# Substitutions in a nanobody against a YdeI/OmpD-associated protein

The target is a bacterial protein of the bacteriocin-protection, YdeI or OmpD-associated family, or possibly one domain of it.

Target sequence: MNEPGLEQVRAAKADGRWDNANTASELNVPEDFLAALEDNPEAKRFFDTLNKSSRYVIAHELTNAKKTVTRKKRFNKFLNMLLRGAKP

Starting nanobody (VHH): EVQLQASGGGLVQAGGSLRLSCAASGRTSSVYTMAWFRQAPGKEREFVTAISRSGRTLSYTDSVKGRFTISRDNAKNTVYLEMNSLKPEDTAVYYCATTGLVLVYGVDEEELYDYWGQGTQVTVSS

This is the structural model for those sequences.
């Protein structure tokens, strides 16, 4: 009952034929980051002004962090950049 | 740059109480998360507790829950650790630490803290 392996990774990335063309611009920001934004209204307001490429940077770096400590660092870094009004 | 000065340690009998203080100086307007860690003789330094800038407790390690209370006074740029019902296993050097980040994850990760105090010794005798 361990890590789901490649099938789970493919399922998380795939959603249909068009998703390959749109994945880079429509990669979803993780739900825990969205929840943190809801708890931090100033960061949420700035996040809502970001273009797709800036949102993609956040989504990509959080989704593709290999180590848990790396993800925690990136998570906190991006949240605090948004709190200060800095684009990722 | 932020400097941290911890104080309030000492020798106390088991069951007793102590209050530690950690005063921040320097660029304190950027100080956000403050935490206490401790290092017992022969052990690795371990997380004790952390507090947000607004004064909300973020976490306590299980071994101190119900006995230790973290608080802060932003007017004095000082964080406190009230330690009650002290046990010999609480004997350690207690360090305060801070970062300029709001932390959602990793409050217990030493590498997320940029500034560290020199520590204050707490010794609990049986």
């Amino acid at each position: 009952m361990n890590e789901p392996g490649l099938e789970q990774v493919r399922a998380a990335k795939a959603d249909g034929r068009w998703d390959n063309a749109n994945t880079a611009s429509e990669l979803n920001v993780p739900e825990d980051f969205l929840a943190a934004l809801e708890d931090n209204p100033e960061a949420k307001r700035f996040f809502d002004t970001l273009n797709k490429s800036s949102r993609y940077v956040i989504a990509h770096e959080l989704t593709n962090a290999k180590k848990t400590v790396t993800r925690k660092k990136r998570f906190n870094k991006f949240l605090n950049m948004l709190l200060r009004g800095a684009k990722p | 740059e932020v400097q941290l000065q911890a104080s309030g340690g000492g020798l106390v009998q088991a069951g007793g109480s102590l209050r530690l203080s950690c005063a921040a100086s320097g660029r304190t307007s950027s100080v956000y998360t403050m935490a206490w860690f401790r290092q017992a003789p022969g052990k690795e330094r371990e997380f004790v507790t952390a507090i947000s800038r607004s004064g909300r407790t973020l976490s306590y390690t299980d071994s101190v829950k119900g006995r230790f209370t973290i608080s802060r006074d932003n007017a004095k740029n000082t964080v406190y650790l009230e330690m009650n019902s002290l046990k010999p296993e609480d004997t350690a050097v207690y360090y305060c630490a801070t970062t300029g980040l709001v932390l959602v994850y990793g409050v217990d990760e030493e590498e997320l803290y940029d500034y560290w105090g020199q520590g204050t010794q707490v010794t609990v005798s049986s």

Numbering is sequential along each chain, with no antibody scheme applied. Every structure and binding effect here is computed by a model, and none is measured.

The site is largely helical, and the starting nanobody reaches it through CDR3. Binder L101 rests against target N80, V102 against target L79, L103 against target N76, and V104 against target F75. Binder Y105 lies on target K72 and F75 and hydrogen-bonds to target D32. The binder backbone adds hydrogen bonds from V102 to target N80, and from V104 and Y105 to target N76.

Each mutant is built on and compared with the current lead, initially the starting nanobody. All substitutions are in the binder.

## S30R+L101E

With S30R+L101E, predicted affinity rises sharply. R30 in CDR1, like the serine before it, has no stable target contact. E101 keeps leucine's contact with target N80, and binder S52 gains a hydrogen bond to target D39. Glutamate may suit this polar spot near target R84, but the two substitutions cannot be credited separately. Both carry forward into the current lead.

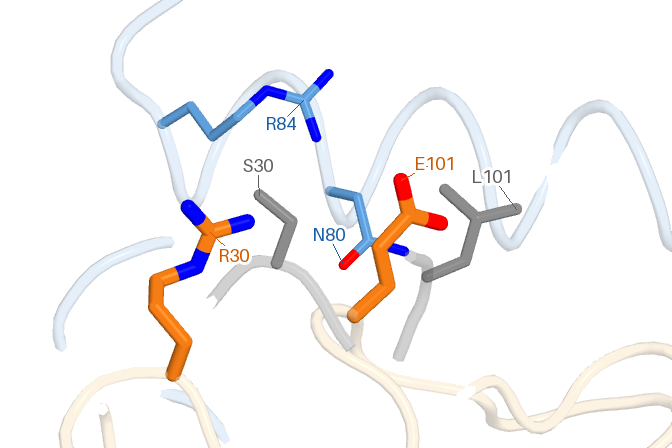
L101E and S30R with target N80 and R84; old side chains are gray, new ones orange and target residues blue. Each close-up shows one of several predicted models, with close polar atoms joined by dashes; only those that persist from model to model count as bonds in the text.

## L103T+V104F

L103T+V104F is predicted to be strongly deleterious. Position 103 only grazes target N76 with either side chain. F104 keeps valine's contact with target F75 and the backbone bond to target N76, and also reaches target A36. The contacts don't explain the drop, though the ring may be too bulky or threonine may alter the loop.

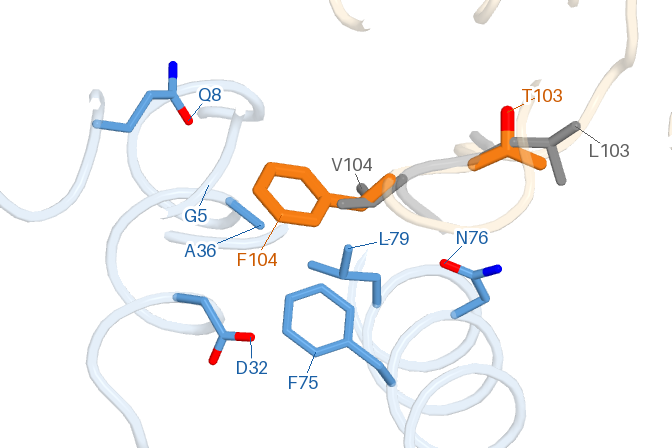
V104F and L103T near target G5, Q8, D32, A36, F75, N76 and L79, with the old binder superposed on the new pose.

## S54V+E101T+V102K

By the model, S54V+E101T+V102K is far less likely to bind. V54 lacks the hydroxyl that bonds to target D39, while T101 still meets target N80. K102 keeps its backbone bond but trades valine's packing against target N40 and L79 for a hydrogen bond to N40. Binder Y32 also leaves target L83, and binder S52 releases target D39.

New contacts, including a salt bridge from binder E109 to target K72, don't compensate. A charge beside the target's hydrophobic L79 is one plausible cost.

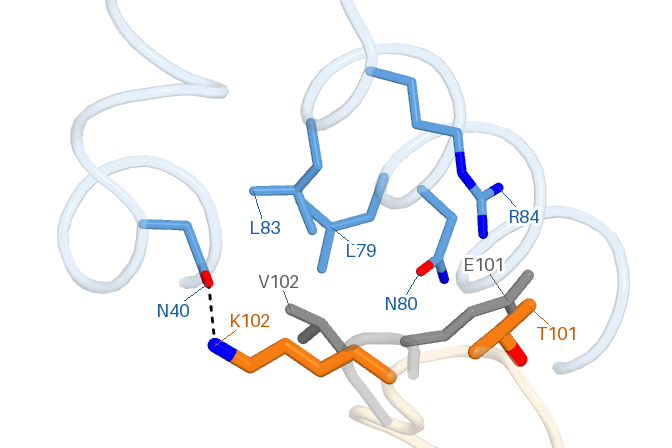
V102K and E101T with target N40, L79, N80, L83 and R84.

## S52T+T57I+V104I

Predicted affinity is lower for S52T+T57I+V104I. The hydrogen bond from position 52 to target D39 dwindles to a faint contact, and position 57 stays off the interface. I104 retains valine's contacts and adds target L79. Either the lost bond or the extra bulk could be responsible.

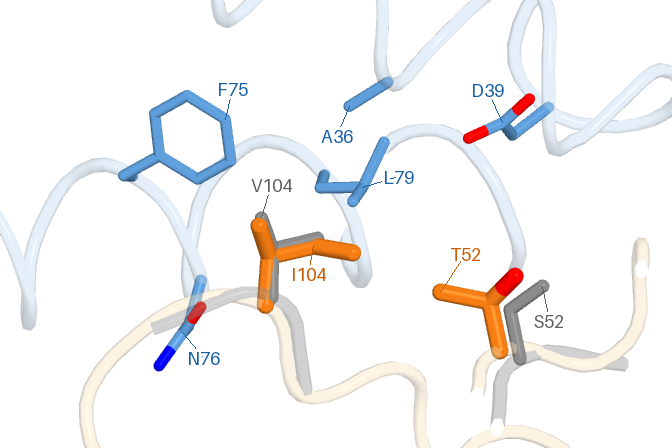
V104I and S52T with target A36, D39, F75, N76 and L79.

## Y32I+S52R+L103P

Y32I+S52R+L103P is predicted to diminish binding greatly. In the current lead, Y32 sits on target L83, S52 bonds to target D39 and L103 brushes target N76. The model cannot place the mutant reliably, so its contacts are unknown. Proline restricts the backbone and might distort the CDR3 stretch that bonds to the target.

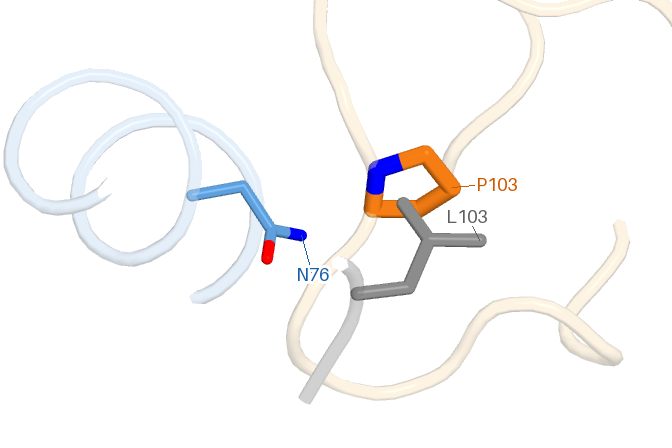
L103P beside target N76.

## S52Y+R56K+Y105M

S52Y+R56K+Y105M is predicted to be roughly neutral, and the current lead stays. The pose shifts, and target D39 loses its hydrogen bonds from binder positions 52 and 54 and its salt bridge from position 56. M105 gives up tyrosine's bond to target D32 but still lies on target K72 and F75, with its backbone bond intact.

Contacts with target L83 and N40 go too, while CDR3 gains packing against target K72, N76 and L79. Gains and losses may cancel.

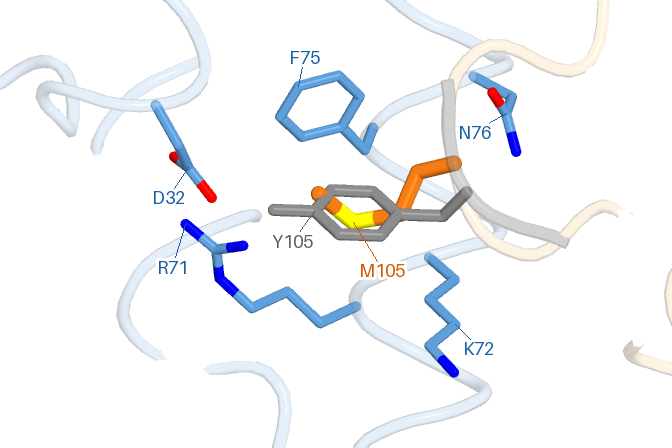
Y105M with target D32, R71, K72, F75 and N76.

## R53N+L103F+V104K

Predicted affinity falls steeply with R53N+L103F+V104K, and no dependable pose emerges. In the current lead, R53 has no lasting contact and L103 only a marginal one, whereas V104 sits against target F75. Lysine on that hydrophobic surface is a reasonable suspect, though F103 may also contribute.

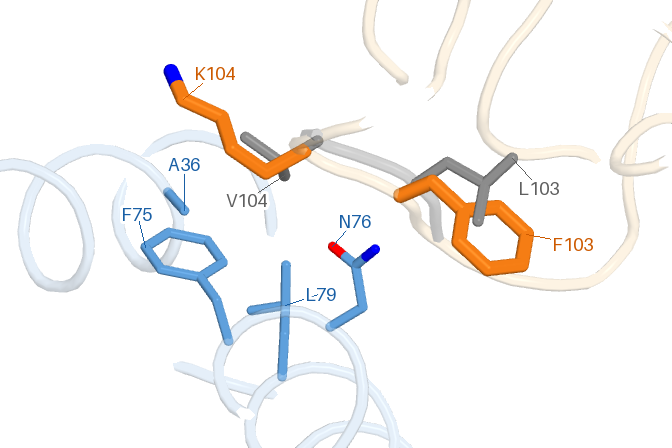
V104K and L103F with target A36, F75, N76 and L79.

## S54N+R56D+L103T

The model rates S54N+R56D+L103T much less likely to bind and leaves its placement uncertain. Both S54 and R56 engage target D39 in the current lead. Aspartate at 56 replaces a salt-bridging positive charge with a negative one, so repulsion is plausible. However, L103T also appears in an earlier unfavorable mutant.

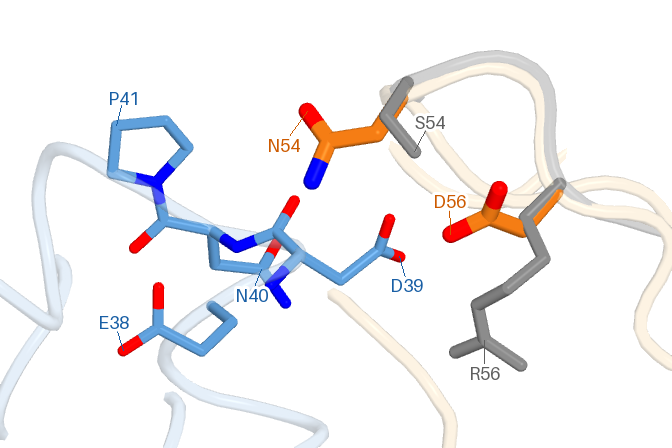
S54N and R56D near target E38, D39, N40 and P41, with the mutant superposed on the earlier design's pose.

## Y32W+R56N+L103N

For Y32W+R56N+L103N, predicted affinity is much lower. W32 still rests on target L83, N56 replaces the salt bridge to target D39 with a hydrogen bond, and N103 gains packing and a hydrogen bond with target N76. Binder V102 swaps target N40 for L83. These contacts look reasonable and leave the size of the loss unexplained.

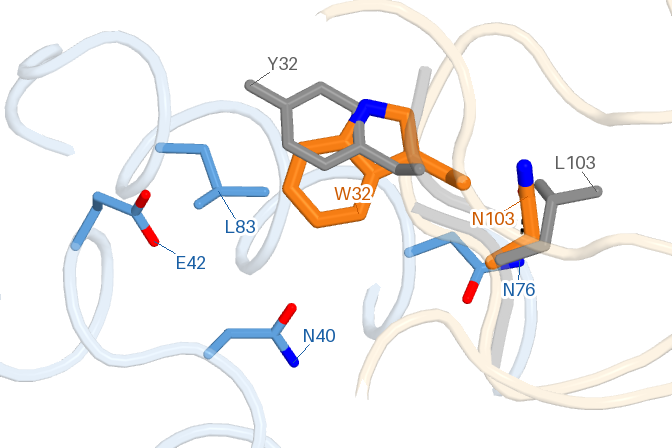
Y32W and L103N with target N40, E42, N76 and L83.

## V31I+Y105M+E111S

V31I+Y105M+E111S is predicted to boost binding and becomes the current lead. Positions 31 and 111 make no stable target contact before or after. M105 again drops the bond to target D32 while keeping the packing on target K72 and F75 and the backbone bond to target N76. Binder R56 now packs against target D39, binder V104 reaches target A36, and binder E109 forms a salt bridge with target K72.

Flexible methionine may let the loop settle more closely, but no mutant tests it alone.

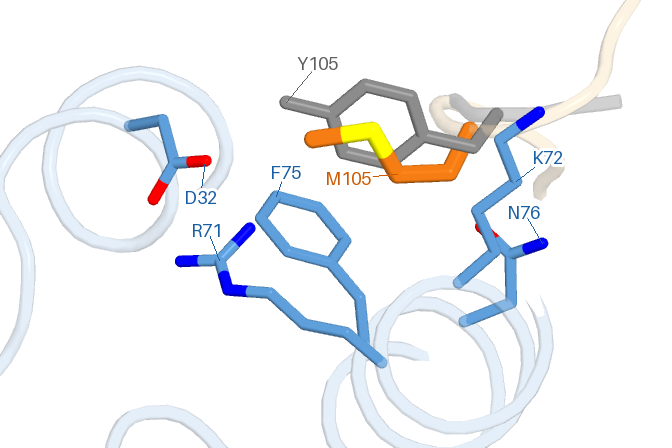
Y105M among target D32, R71, K72, F75 and N76.

## Y32F+S54D+R56G

Predicted affinity falls with Y32F+S54D+R56G. F32 loses tyrosine's contact with target L83, and neither D54 nor G56 holds target D39. Binder S52 lets go of that aspartate too. Binder V102 and V104 lose target L79 and A36 respectively, although CDR3 gains contacts elsewhere. Adding an acid while removing an arginine probably makes CDR2 a poorer match for this acidic patch.

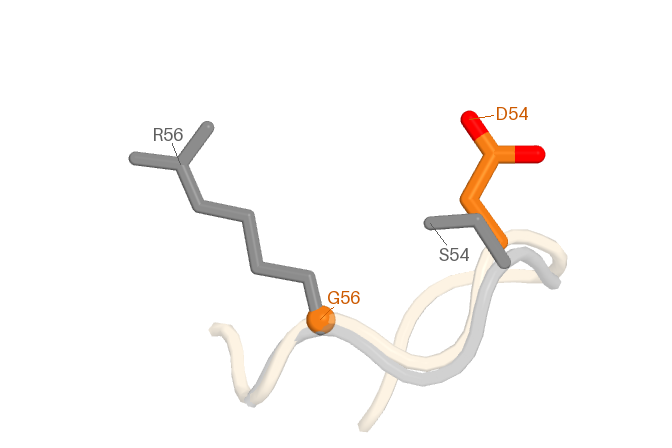
R56G and S54D, with the old binder superposed on the new pose and no target residue near enough to draw.

## S52T+G106S+E109H

S52T+G106S+E109H is predicted to be highly deleterious. It alters the serine bonded to target D39, a glycine that skims target K72, and the glutamate paired with that lysine. Without a trustworthy pose, the cause is open. Losing the charge pair or glycine's flexibility could matter, as could S52T, which also appears in an earlier unfavorable mutant.

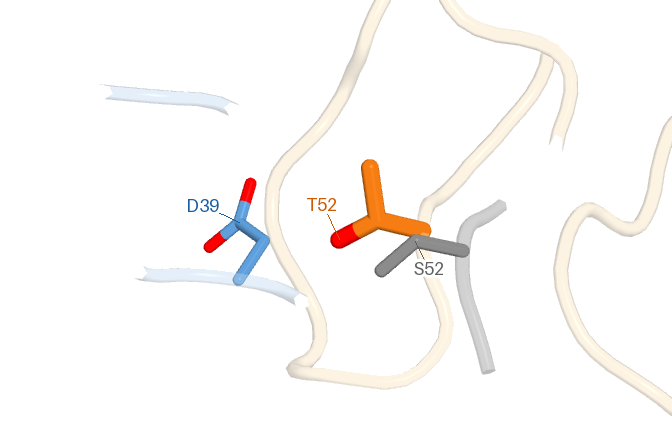
S52T beside target D39.

## R56L+V102E

R56L+V102E makes the nanobody far less likely to bind, by the model. L56 loses contact with target D39. E102 keeps the backbone bond to target N80 but loses valine's packing on target N40 and L79. The pose moves, separating binder Y32 from target L83 and binder S52 and S54 from target D39. Together with V102K, this suggests that neither charge suits position 102.

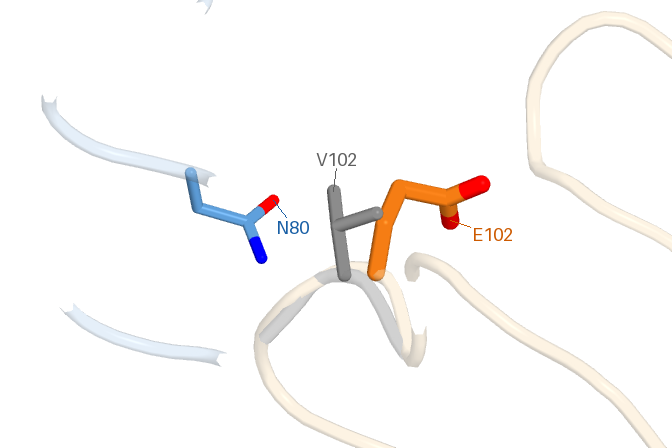
V102E near target N80, with the old binder superposed on the new pose.

## S54M+G100R+G106L

Predicted affinity is higher with S54M+G100R+G106L, and all three carry forward. M54 exchanges serine's hydrogen bond for packing against target D39 and P41. L106 lies against target K72 and K73, where glycine offers almost nothing. Position 100 remains without a stable contact, and the salt bridge from binder E109 to target K72 disappears.

Proline rings and the carbon stems of lysines offer nonpolar surface, so covering them may outweigh the lost polar bonds. An indirect effect of R100 is also possible.

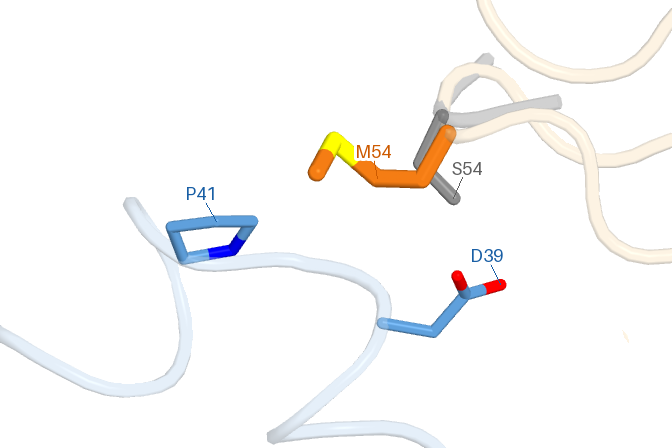
S54M with target D39 and P41.

## S52A+L106M

S52A+L106M is predicted to diminish binding. A52 touches target D39 but has no hydroxyl to bond with it, while M106 meets the same target lysines as leucine. A new salt bridge from binder R53 to target E42 isn't enough to compensate. The missing hydrogen bond is the visible cost, though methionine may also fit less well.

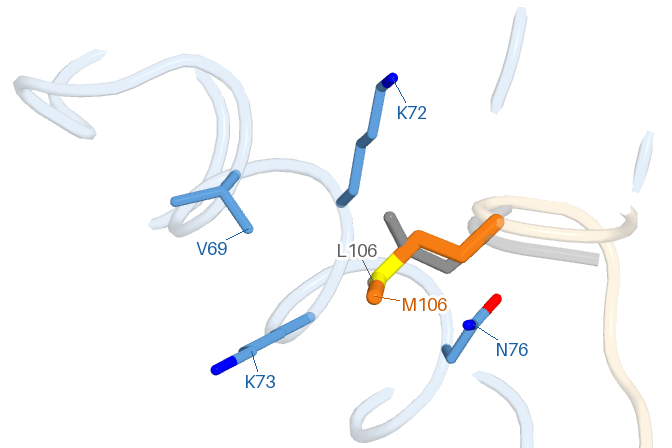
L106M with target V69, K72, K73 and N76.

## R100G+L103V+V104L

With R100G+L103V+V104L, predicted affinity falls a long way. Position 100 stays off the target, V103 only skims target N76, and L104 keeps the backbone bond and valine's contacts with target A36, F75 and L79. Binder L106 gains target V69, while binder M54 and R56 lose their packing on target P41 and D39 respectively. These modest changes hardly explain the drop, but a reshaped CDR3 might loosen CDR2.

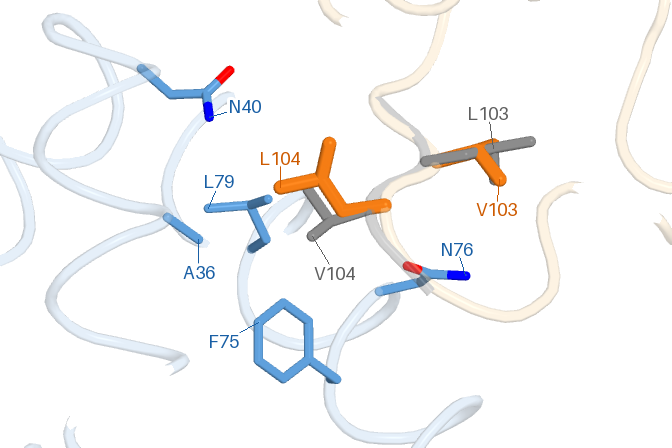
V104L and L103V with target A36, N40, F75, N76 and L79.

## L103F+L106V

L103F+L106V is predicted to be severely deleterious, and the model finds no convincing placement. Valine is shorter than leucine and branches nearer the backbone, so it may not span target K72 and K73. L103 has little contact with target N76 to lose, which hints that its role lies in shaping the loop.

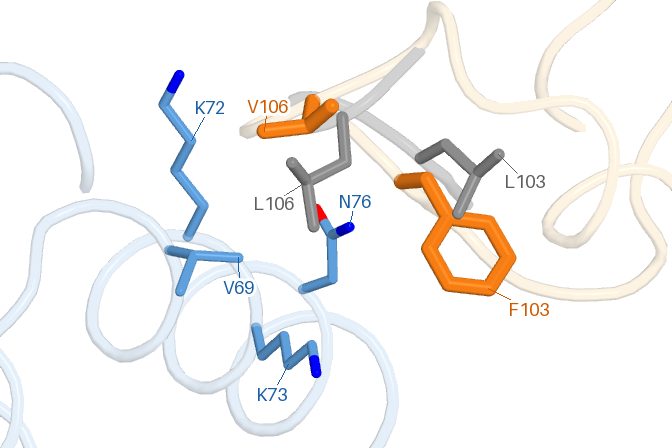
L106V and L103F near target V69, K72, K73 and N76, with the mutant superposed on the earlier design's pose.

## The final design

The best design is the one produced by S54M+G100R+G106L. Relative to the start, it carries S30R+V31I+S54M+G100R+L101E+Y105M+G106L+E111S. Its predicted affinity is far higher, and the model is confident in its interface.

Final sequence: EVQLQASGGGLVQAGGSLRLSCAASGRTSRIYTMAWFRQAPGKEREFVTAISRMGRTLSYTDSVKGRFTISRDNAKNTVYLEMNSLKPEDTAVYYCATTREVLVMLVDEESLYDYWGQGTQVTVSS

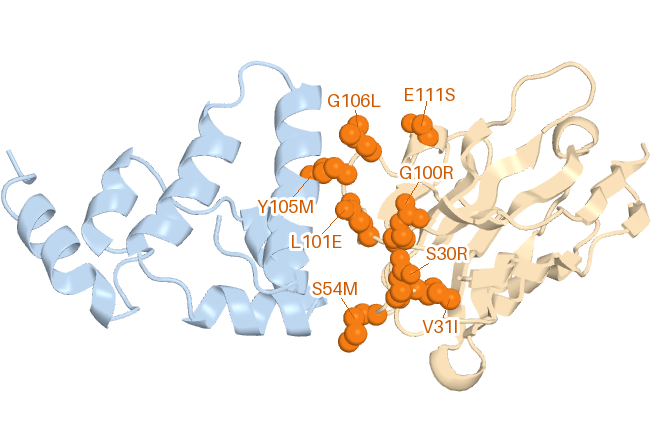
The final complex, with the target pale blue, the binder pale orange and side chains that differ from the start as orange spheres.

## What this target wants from a binder

The predictions favor a CDR3 whose backbone bonds to target N80 from position 102 and to target N76 from positions 104 and 105. They favor compact, nonpolar valines at 102 and 104 over target A36, F75 and L79. Alongside these, binder E101 meets target N80, M105 covers target K72 and F75, and L106 spans target K72 and K73.

Outside CDR3, the preferred arrangement puts binder Y32 on target L83. It surrounds target D39 with a small hydroxyl at binder position 52, an arginine at 56, and a methionine at 54 that also reaches target P41.

The predictions disfavor charges at 102 or 104, larger side chains at 104, and acids at 54 or 56. Every mutant that replaces binder L103 has much lower predicted affinity, so that leucine is worth keeping despite its slight contact. All substitutions come in combinations, which makes each single-position preference an inference.